Scientist: Which surface of the target does this nanobody cover?

Colleague: A patch of loops, helix and strand on a 2Fe-2S ferredoxin-type domain-containing protein, mixing hydrophobic and acidic side chains. Every structure and effect on binding here is computed, not measured.

Scientist: The target sequence is: MARLIITSDDEQQEFELEDNSSIIDPCESAGIPFACTEGVCGTCVIEVLEGQDSLSDFTEEEKDFLGEPEDSIERLACQCRIKDGCVKITF

The starting nanobody is: QVQLQESGGGLVQAGGSLRLSCTTSGRTDDIWVLSWFRQAPGEEREFVGAWNARRGNIYYADSVKGRFTISRDNAKNTFYLQMNSLKTEDTAVYYCAALVMSRRNDGGGNELYWGQGTQVTVSS

A model of the two together, with the target as the first chain:
């Protein structure tokens, strides 16, 4: 099982997910906006506070929007899968 | 809050050019992403292109790469879509959208704001 922690300034929500799961559903329930889920629109941008190594690799869509992964703590939530461990994000 | 107003739409012949503007006001320093979307009648909203204000990256949907260019004028708080080599398939209402960052002490998450849209019609 993997843990996803989603924070905003006032609130923190925790989700337990199967390994290698999409994080779209928990992110959407936490209030992260999704104008699309195909990674082309950029509305689901999040910042990764902890656990970047537990998220799937950057997709080509994410690289197009965010730039190369070496320079970014940002991800597109619609493109992420949580591999294992614990990931903490904010939006 | 952020207000968005699109302008510059109109009727243009195929092969022509048109420049759309999106004027932003309000909490514009907190904008994370500015985007263009379009929607033709009876179709789902389609992504066109975006500017990531925090990193400076600009990117486009495949259907418009090489024909459309996004730019901005910070002094005017204006975000542009230059559309060249227009096709009848580009006919749609074009919307700008702003993703605004959560402020640390506001108690909210990121918010997505939309303009009212501007009609672009490309005739053959």
């Amino acid at each position: 099982m993997a843990r996803l922690i989603i924070t905003s300034d006032d609130e923190q929500q925790e989700f337990e997910l199967e390994d290698n799961s999409s994080i779209i559903d928990p992110c959407e329930s936490a209030g992260i906006p999704f104008a699309c889920t195909e990674g082309v629109c950029g509305t689901c941008v999040i910042e990764v506070l902890e656990g970047q190594d537990s998220l799937s690799d950057f997709t080509e869509e994410e690289k197009d929007f965010l730039g190369e992964p070496e320079d970014s703590i940002e991800r597109l939530a619609c493109q992420c899968r949580i591999k294992d461990g614990c990931v903490k994000i904010t939006f | 809050q952020v207000q968005l107003q699109e302008s510059g739409g109109g009727l243009v012949q195929a092969g022509g050019s048109l420049r759309l503007s999106c004027t932003t006001s309000g909490r514009t320093d907190d904008i994370w992403v500015l985007s263009w979307f379009r929607q033709a009648p009876g179709e789902e909203r389609e992504f066109v292109g975006a500017w990531n204000a925090r990193r400076g990256n600009i990117y486009y949907a495949d259907s418009v790469k090489g024909r459309f260019t996004i730019s901005r004028d910070n002094a005017k708080n204006t975000f542009y879509l230059q559309m060249n080599s227009l096709k009848t398939e580009d006919t749609a209402v074009y919307y700008c959208a702003a993703l605004v960052m959560s402020r640390r002490n506001d108690g909210g998450g990121n918010e997505l704001y939309w303009g009212q849209g501007t009609q672009v019609t490309v005739s053959s």

Numbering runs sequentially along each chain, not by an antibody scheme. Will Arg55Val+Asn57Leu let the binder engage the target more strongly?

Colleague: No, less strongly, by prediction. In CDR2, Arg55 rests against target Leu66 and hydrogen-bonds to its backbone, while Asn57 grazes that stretch. Neither hydrophobic replacement can form side-chain hydrogen bonds, which may matter, but the design has no reliable pose. The start remains the baseline.

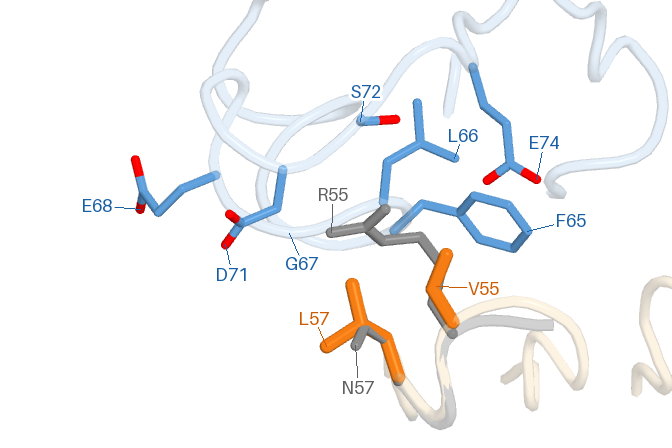
Arg55Val+Asn57Leu on the earlier pose near target Phe65, Leu66 and Gly67, with old side chains gray, new ones orange and target residues blue. The close-ups each come from a single predicted structure, whose polar contacts are dashed; the discussion ignores those that don't recur across predictions.

Scientist: With Val33Ile+Gly107Tyr, is binding tightened or loosened?

Colleague: Seemingly neither, in the model. Ile33 in CDR1 meets target Phe65 as valine does, and position 107 in CDR3 still only brushes target Asp9. The binder shifts and Arg55 loses its hydrogen bond. Neither substitution is kept.

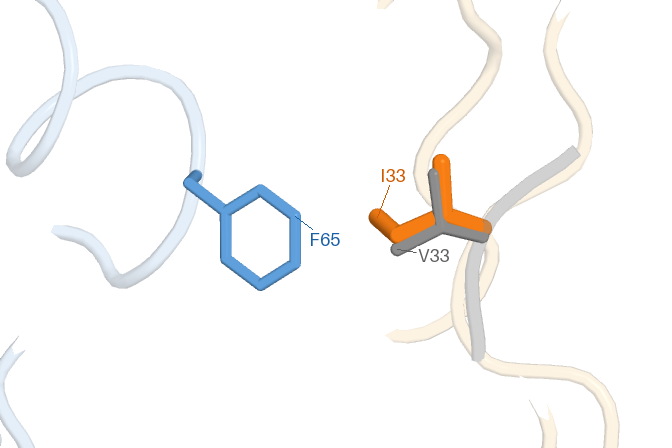
Val33Ile beside target Phe65, with the old binder laid onto the new pose.

Scientist: Does Val33Ile+Asp106His make a better or a worse binder?

Colleague: Neither; predicted binding stays comparable, so the baseline stands. Ile33 again lies against target Phe65, and His106 in CDR3 finds no steady partner. Binder Gly109 gains a backbone hydrogen bond with target Phe91, while binder Phe37 leaves target Cys41.

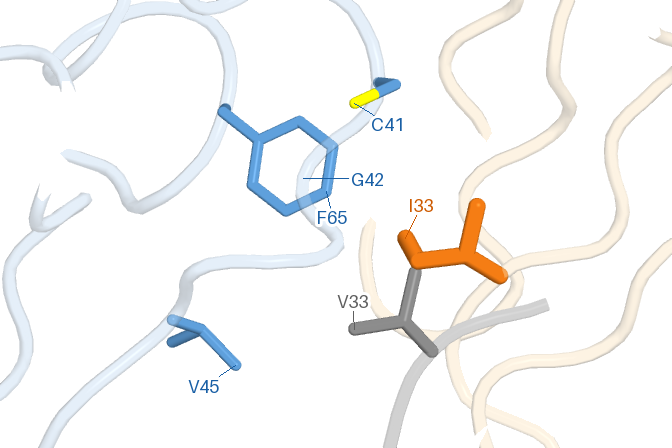
Val33Ile near target Gly42, Val45 and Phe65.

Scientist: What is the expected affinity change for Leu99Trp+Arg103Asn?

Colleague: A predicted decrease. In CDR3, Leu99 sits against target Thr43 and Arg103 skims target Asp9. Tryptophan may be too bulky at 99, but two substitutions and an uncertain pose leave the cause open.

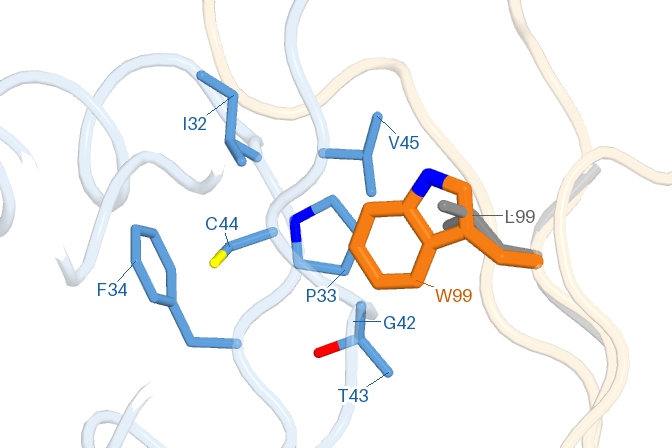
Leu99Trp on the earlier pose, near target Pro33, Thr43 and Val45.

Scientist: Will Arg54Tyr let the binder engage more strongly?

Colleague: No, less strongly, as modelled. Arg54 in CDR2 forms salt bridges with target Glu47 and Glu74. The variant cannot be placed confidently, but neutral tyrosine probably suits that acidic pair less well.

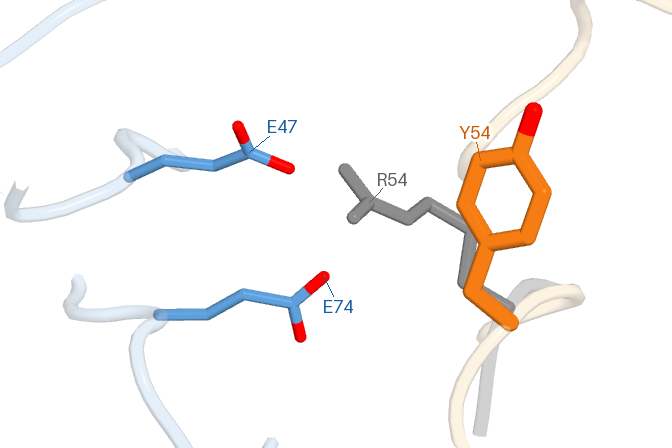
Arg54Tyr on the earlier pose, beside target Glu47 and Glu74.

Scientist: Does Ser35Trp tighten or loosen binding?

Colleague: It loosens it, by the look of the prediction. Ser35 in CDR1 lightly touches target Cys41. No dependable pose emerges with tryptophan, whose large ring plausibly lacks room there.

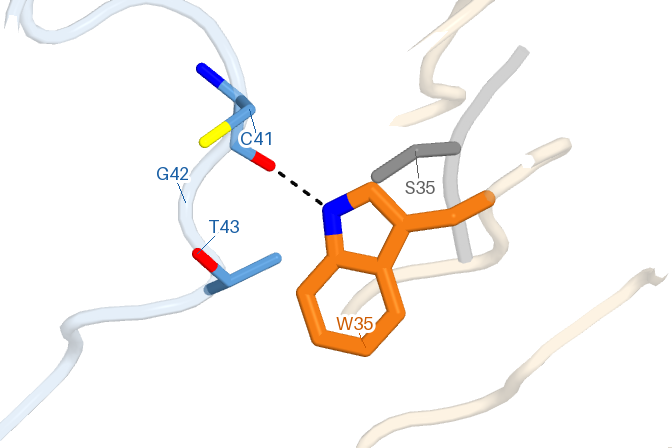
Ser35Trp near target Cys41, Gly42 and Thr43.

Scientist: Is the binder better or worse with Trp32Phe+Tyr59Arg?

Colleague: Better, by prediction, and this becomes the baseline. In CDR1, Phe32 keeps tryptophan's contact with target Val45 but not Glu74. In CDR2, Tyr59 hydrogen-bonds to the target backbone at Cys41 and lies against Asp64 and Phe65. Arg59 instead bonds to the backbone at Gly39 and Glu61, touching Val40 and Phe65. Its several donor groups may suit those backbone oxygens, though either substitution could be responsible.

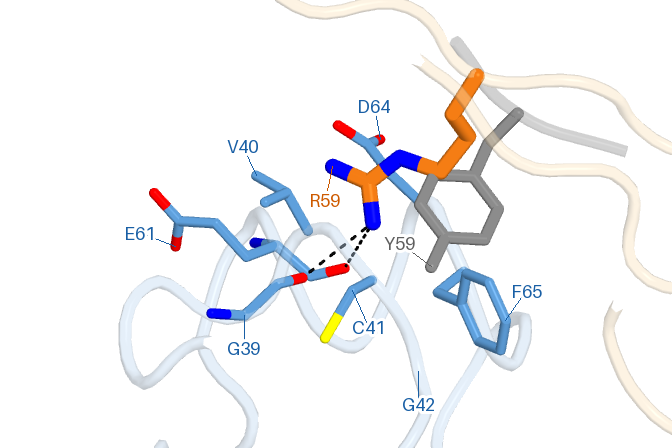
Tyr59Arg among target Gly39, Val40, Glu61 and Phe65.

Scientist: What affinity change is expected from Arg55Asn?

Colleague: A computed increase, so it joins the baseline. By now binder Arg55 only leans on target Leu66, whereas Asn55 hydrogen-bonds to the backbones of both Phe65 and Leu66. A short amide seems well matched to this stretch. Binder Asn57 also gains a bond to the Phe65 backbone, and binder Val33 and Arg59 pick up target Gly42 and Asp64, respectively.

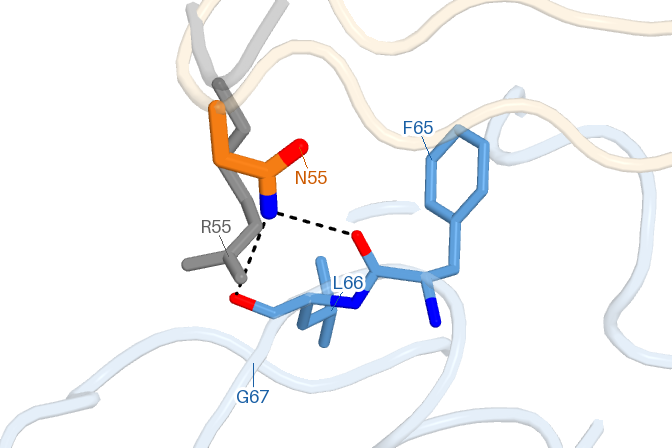
Arg55Asn beside target Phe65, Leu66 and Gly67.

Scientist: Will Asn105His+Asn110Met, both in CDR3, strengthen engagement?

Colleague: No, it is predicted to weaken. Asn110 hydrogen-bonds to the backbone of target Val45 and touches Phe91. Methionine touches both without that bond, and His105 loses a faint contact with target Asp9. Packing elsewhere shows gains and losses. The missing bond is a plausible cause, though this pair cannot establish it.

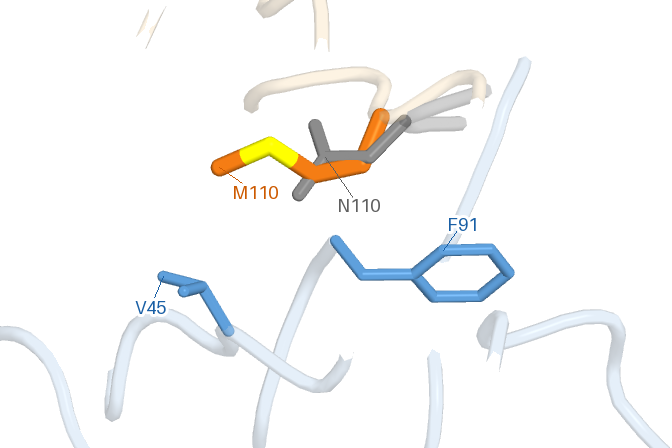
Asn110Met beside target Val45 and Phe91.

Scientist: With Asn52Leu+Asn57Lys, is binding tightened or loosened?

Colleague: Greatly loosened, in the model. These CDR2 asparagines hydrogen-bond to the target backbone, Asn52 at Phe65 and Asn57 at Asp64 and Phe65. Leu52 retains only packing, and Lys57 only the Asp64 bond. Binder Asn55 also loses both its bonds, suggesting that the three asparagines work as a network.

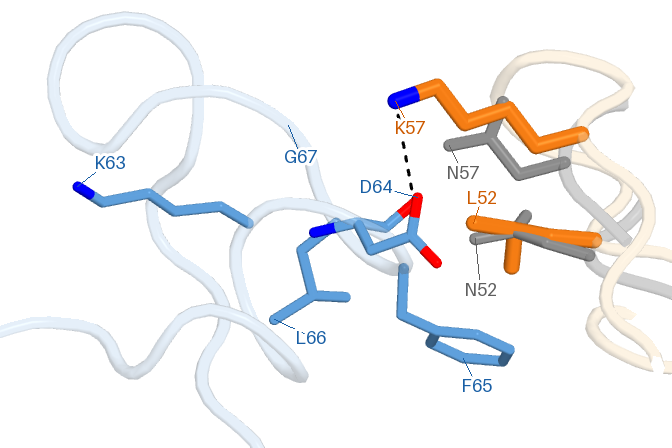
Asn52Leu+Asn57Lys along target Asp64, Phe65 and Leu66.

Scientist: Does Val33Lys give a better or a worse binder?

Colleague: A far worse one, by prediction. Binder Val33 nestles against target Gly42 and Phe65. Lysine yields no trustworthy pose; since isoleucine is tolerated in earlier designs, the likely trouble is a long, charged side chain in a nonpolar spot.

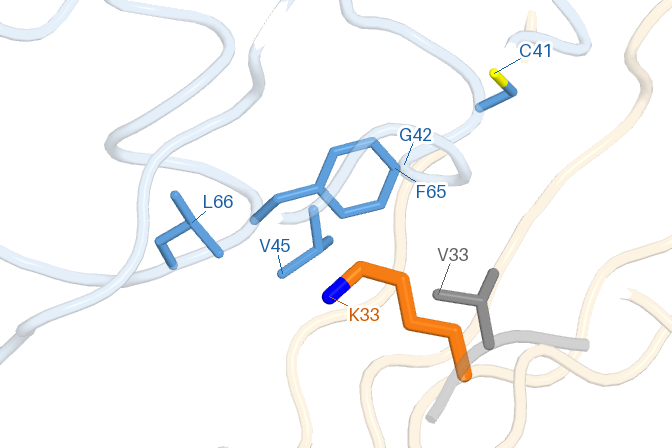
Val33Lys near target Gly42, Val45 and Phe65.

Scientist: What is the expected affinity change for Asn105His alone?

Colleague: None to speak of is predicted, and it is not kept. The binder merely loses a glancing contact with target Asp9. That points to Asn110Met as the harmful half of the earlier pair.

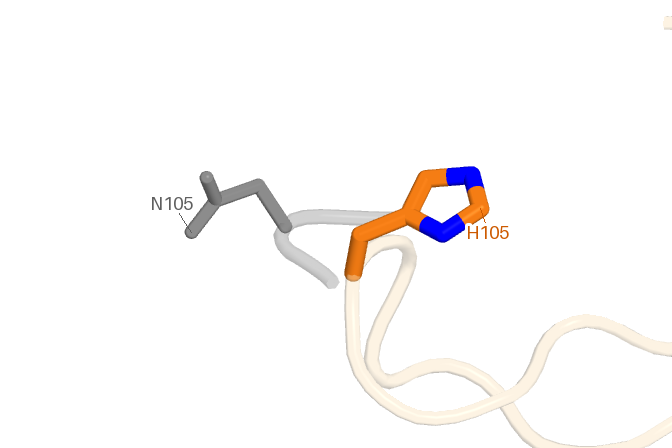
Asn105His, with the old binder laid onto the new pose and no target residue close enough to draw.

Scientist: Will Arg54Lys+Asn55Val let the binder engage more strongly?

Colleague: No, less strongly, as computed. Lys54 preserves the salt bridge with target Glu74, but Val55 only grazes target Phe65 and Leu66, where asparagine makes backbone hydrogen bonds. Their loss is the likelier cause, although lysine is not cleared.

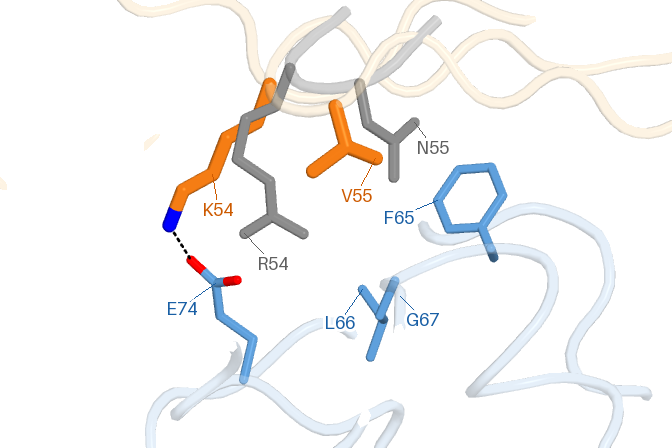
Arg54Lys+Asn55Val near target Phe65, Leu66 and Glu74.

Scientist: Is binding tightened or loosened by Asn110Phe?

Colleague: Loosened, going by the prediction. The ring lies against target Val45 and Ile46, giving up the Val45 backbone bond and the Phe91 contact. As with methionine, new packing here and elsewhere apparently fails to replace a well-placed amide.

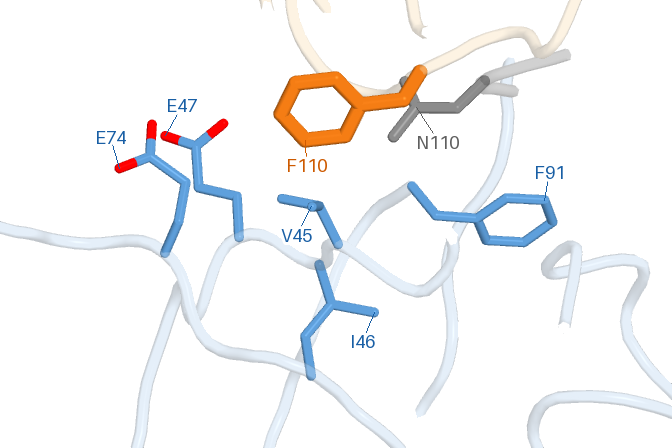
Asn110Phe near target Val45, Ile46 and Phe91.

Scientist: Does Asp106Ser make the binder better or worse?

Colleague: Neither; it stays comparable in the model, and the baseline is unchanged. Binder Asp106 scarcely reaches target Asp9, and serine has no lasting contact, so this position seems to contribute little.

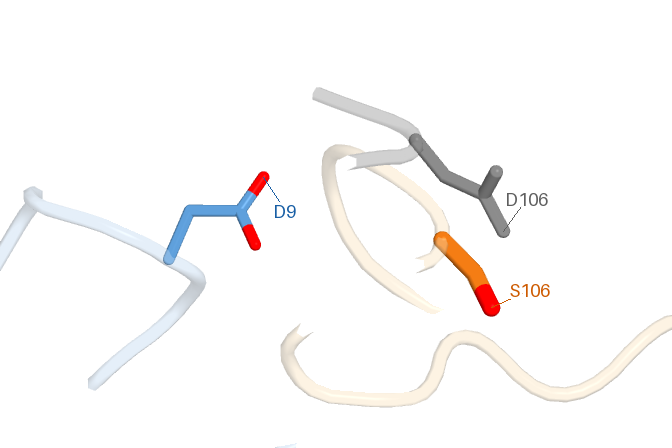
Asp106Ser near target Asp9.

Scientist: What affinity change is expected for Asn57Ser+Asn105Asp?

Colleague: A modelled decrease. Ser57 loses asparagine's bonds to the target backbone at Asp64 and Phe65, probably because it is too short. Binder Val33 and Arg59 also lose some packing. Asp105 has no steady partner, so suspicion falls mainly on serine, though added negative charge could contribute.

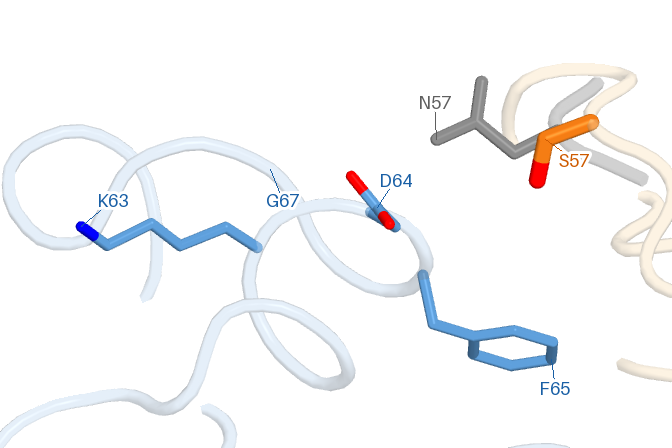
Asn57Ser beside target Asp64 and Phe65.

Scientist: Will Arg103His+Gly109Arg let the binder engage more strongly?

Colleague: Yes, far more strongly, by prediction, and both enter the baseline. In CDR3, Gly109 hardly reaches target Ser8 and Phe91. Arg109 hydrogen-bonds to Ser8, rests on Phe91 and forms a salt bridge with target Asp9, while His103 makes no steady contact. Binder Phe32 gains target Phe65 and Glu74, and binder Met101 gains target Val45. Arginine's reach and charge look responsible, but the substitutions arrive together.

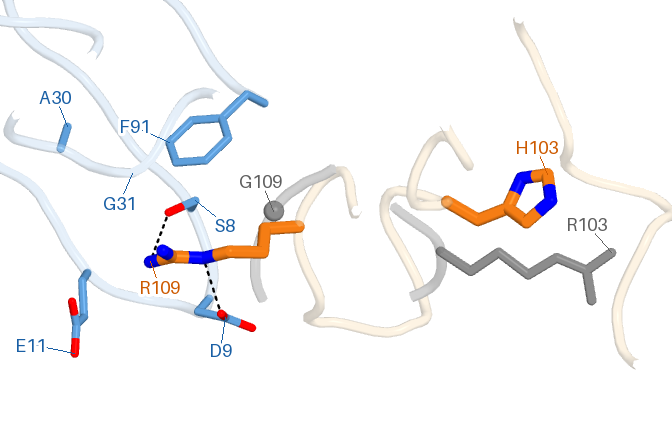
Arg103His+Gly109Arg near target Ser8, Asp9 and Phe91.

Scientist: With Arg54Tyr+Arg59Tyr, is binding tightened or loosened?

Colleague: Sharply loosened, as modelled. Tyr54 loses the salt bridge with target Glu74 and a bond to the Leu66 backbone. Tyr59 bonds to the target backbone at Asp64 instead of Glu61, and binder Asn55 and Asn57 each lose a hydrogen bond. Arg54Tyr is already unfavorable alone, so the share due to position 59 is unclear.

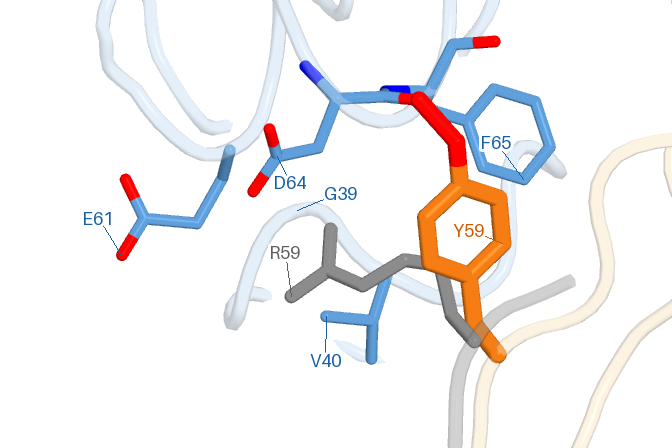
Arg59Tyr near target Glu61, Asp64 and Phe65.

Scientist: Does Arg109Leu make a better or a worse binder?

Colleague: A far worse one, the prediction says. Leucine touches target Ser8 and Phe91 but loses the Ser8 hydrogen bond and the Asp9 salt bridge. With binder His103 unchanged, this suggests that arginine's polar end matters and packing alone is insufficient.

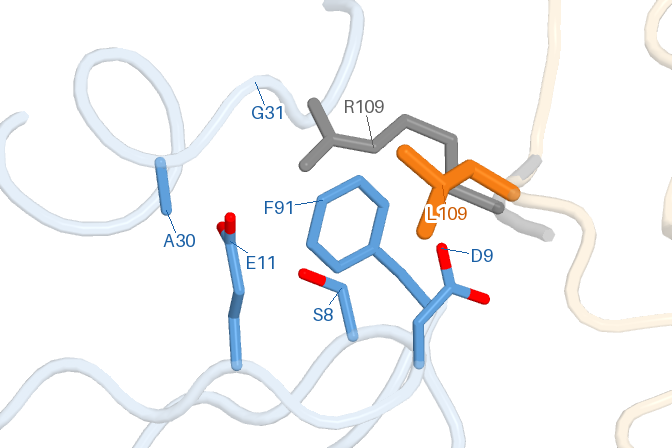
Arg109Leu beside target Ser8, Asp9 and Phe91.

Scientist: Which design ranks best overall?

Colleague: The one carrying Trp32Phe+Arg55Asn+Tyr59Arg+Arg103His+Gly109Arg. It is predicted to bind far better than the start, with a confidently modelled interface. Its sequence is: QVQLQESGGGLVQAGGSLRLSCTTSGRTDDIFVLSWFRQAPGEEREFVGAWNARNGNIRYADSVKGRFTISRDNAKNTFYLQMNSLKTEDTAVYYCAALVMSHRNDGGRNELYWGQGTQVTVSS

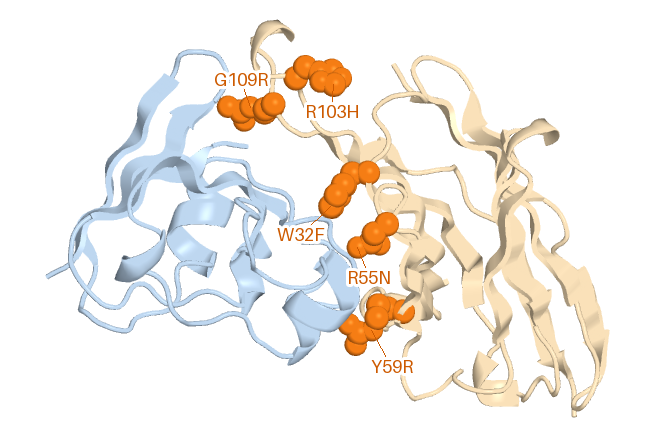
The whole final complex, with the target pale blue, the binder pale orange and side chains that differ from the start as orange spheres.

Scientist: So what does this target want from a binder?

Colleague: The predictions favor short amides against its backbone: binder Asn52, Asn55 and Asn57 along target Asp64 to Leu66, and binder Asn110 at target Val45. They favor long, positive side chains at acidic sites, with Arg109 facing target Asp9 and Arg54 facing target Glu74. Binder Arg59, at the target's Glu61 backbone, is favored together with binder Phe32.

Hydrophobic contacts complete the modelled interface. Binder position 33 takes valine or isoleucine against target Phe65, and binder Leu99 and Leu112 cover target Thr43. Framework Phe37, Phe47 and Trp114, never varied, cover target Ala35, Val40 and Cys41. Binder positions 105 to 107 appear more forgiving.

The predictions argue against lysine at 33, tryptophan at 35 and possibly 99, tyrosine at 54, leucine at 109, and trading the backbone-binding asparagines for hydrophobic side chains.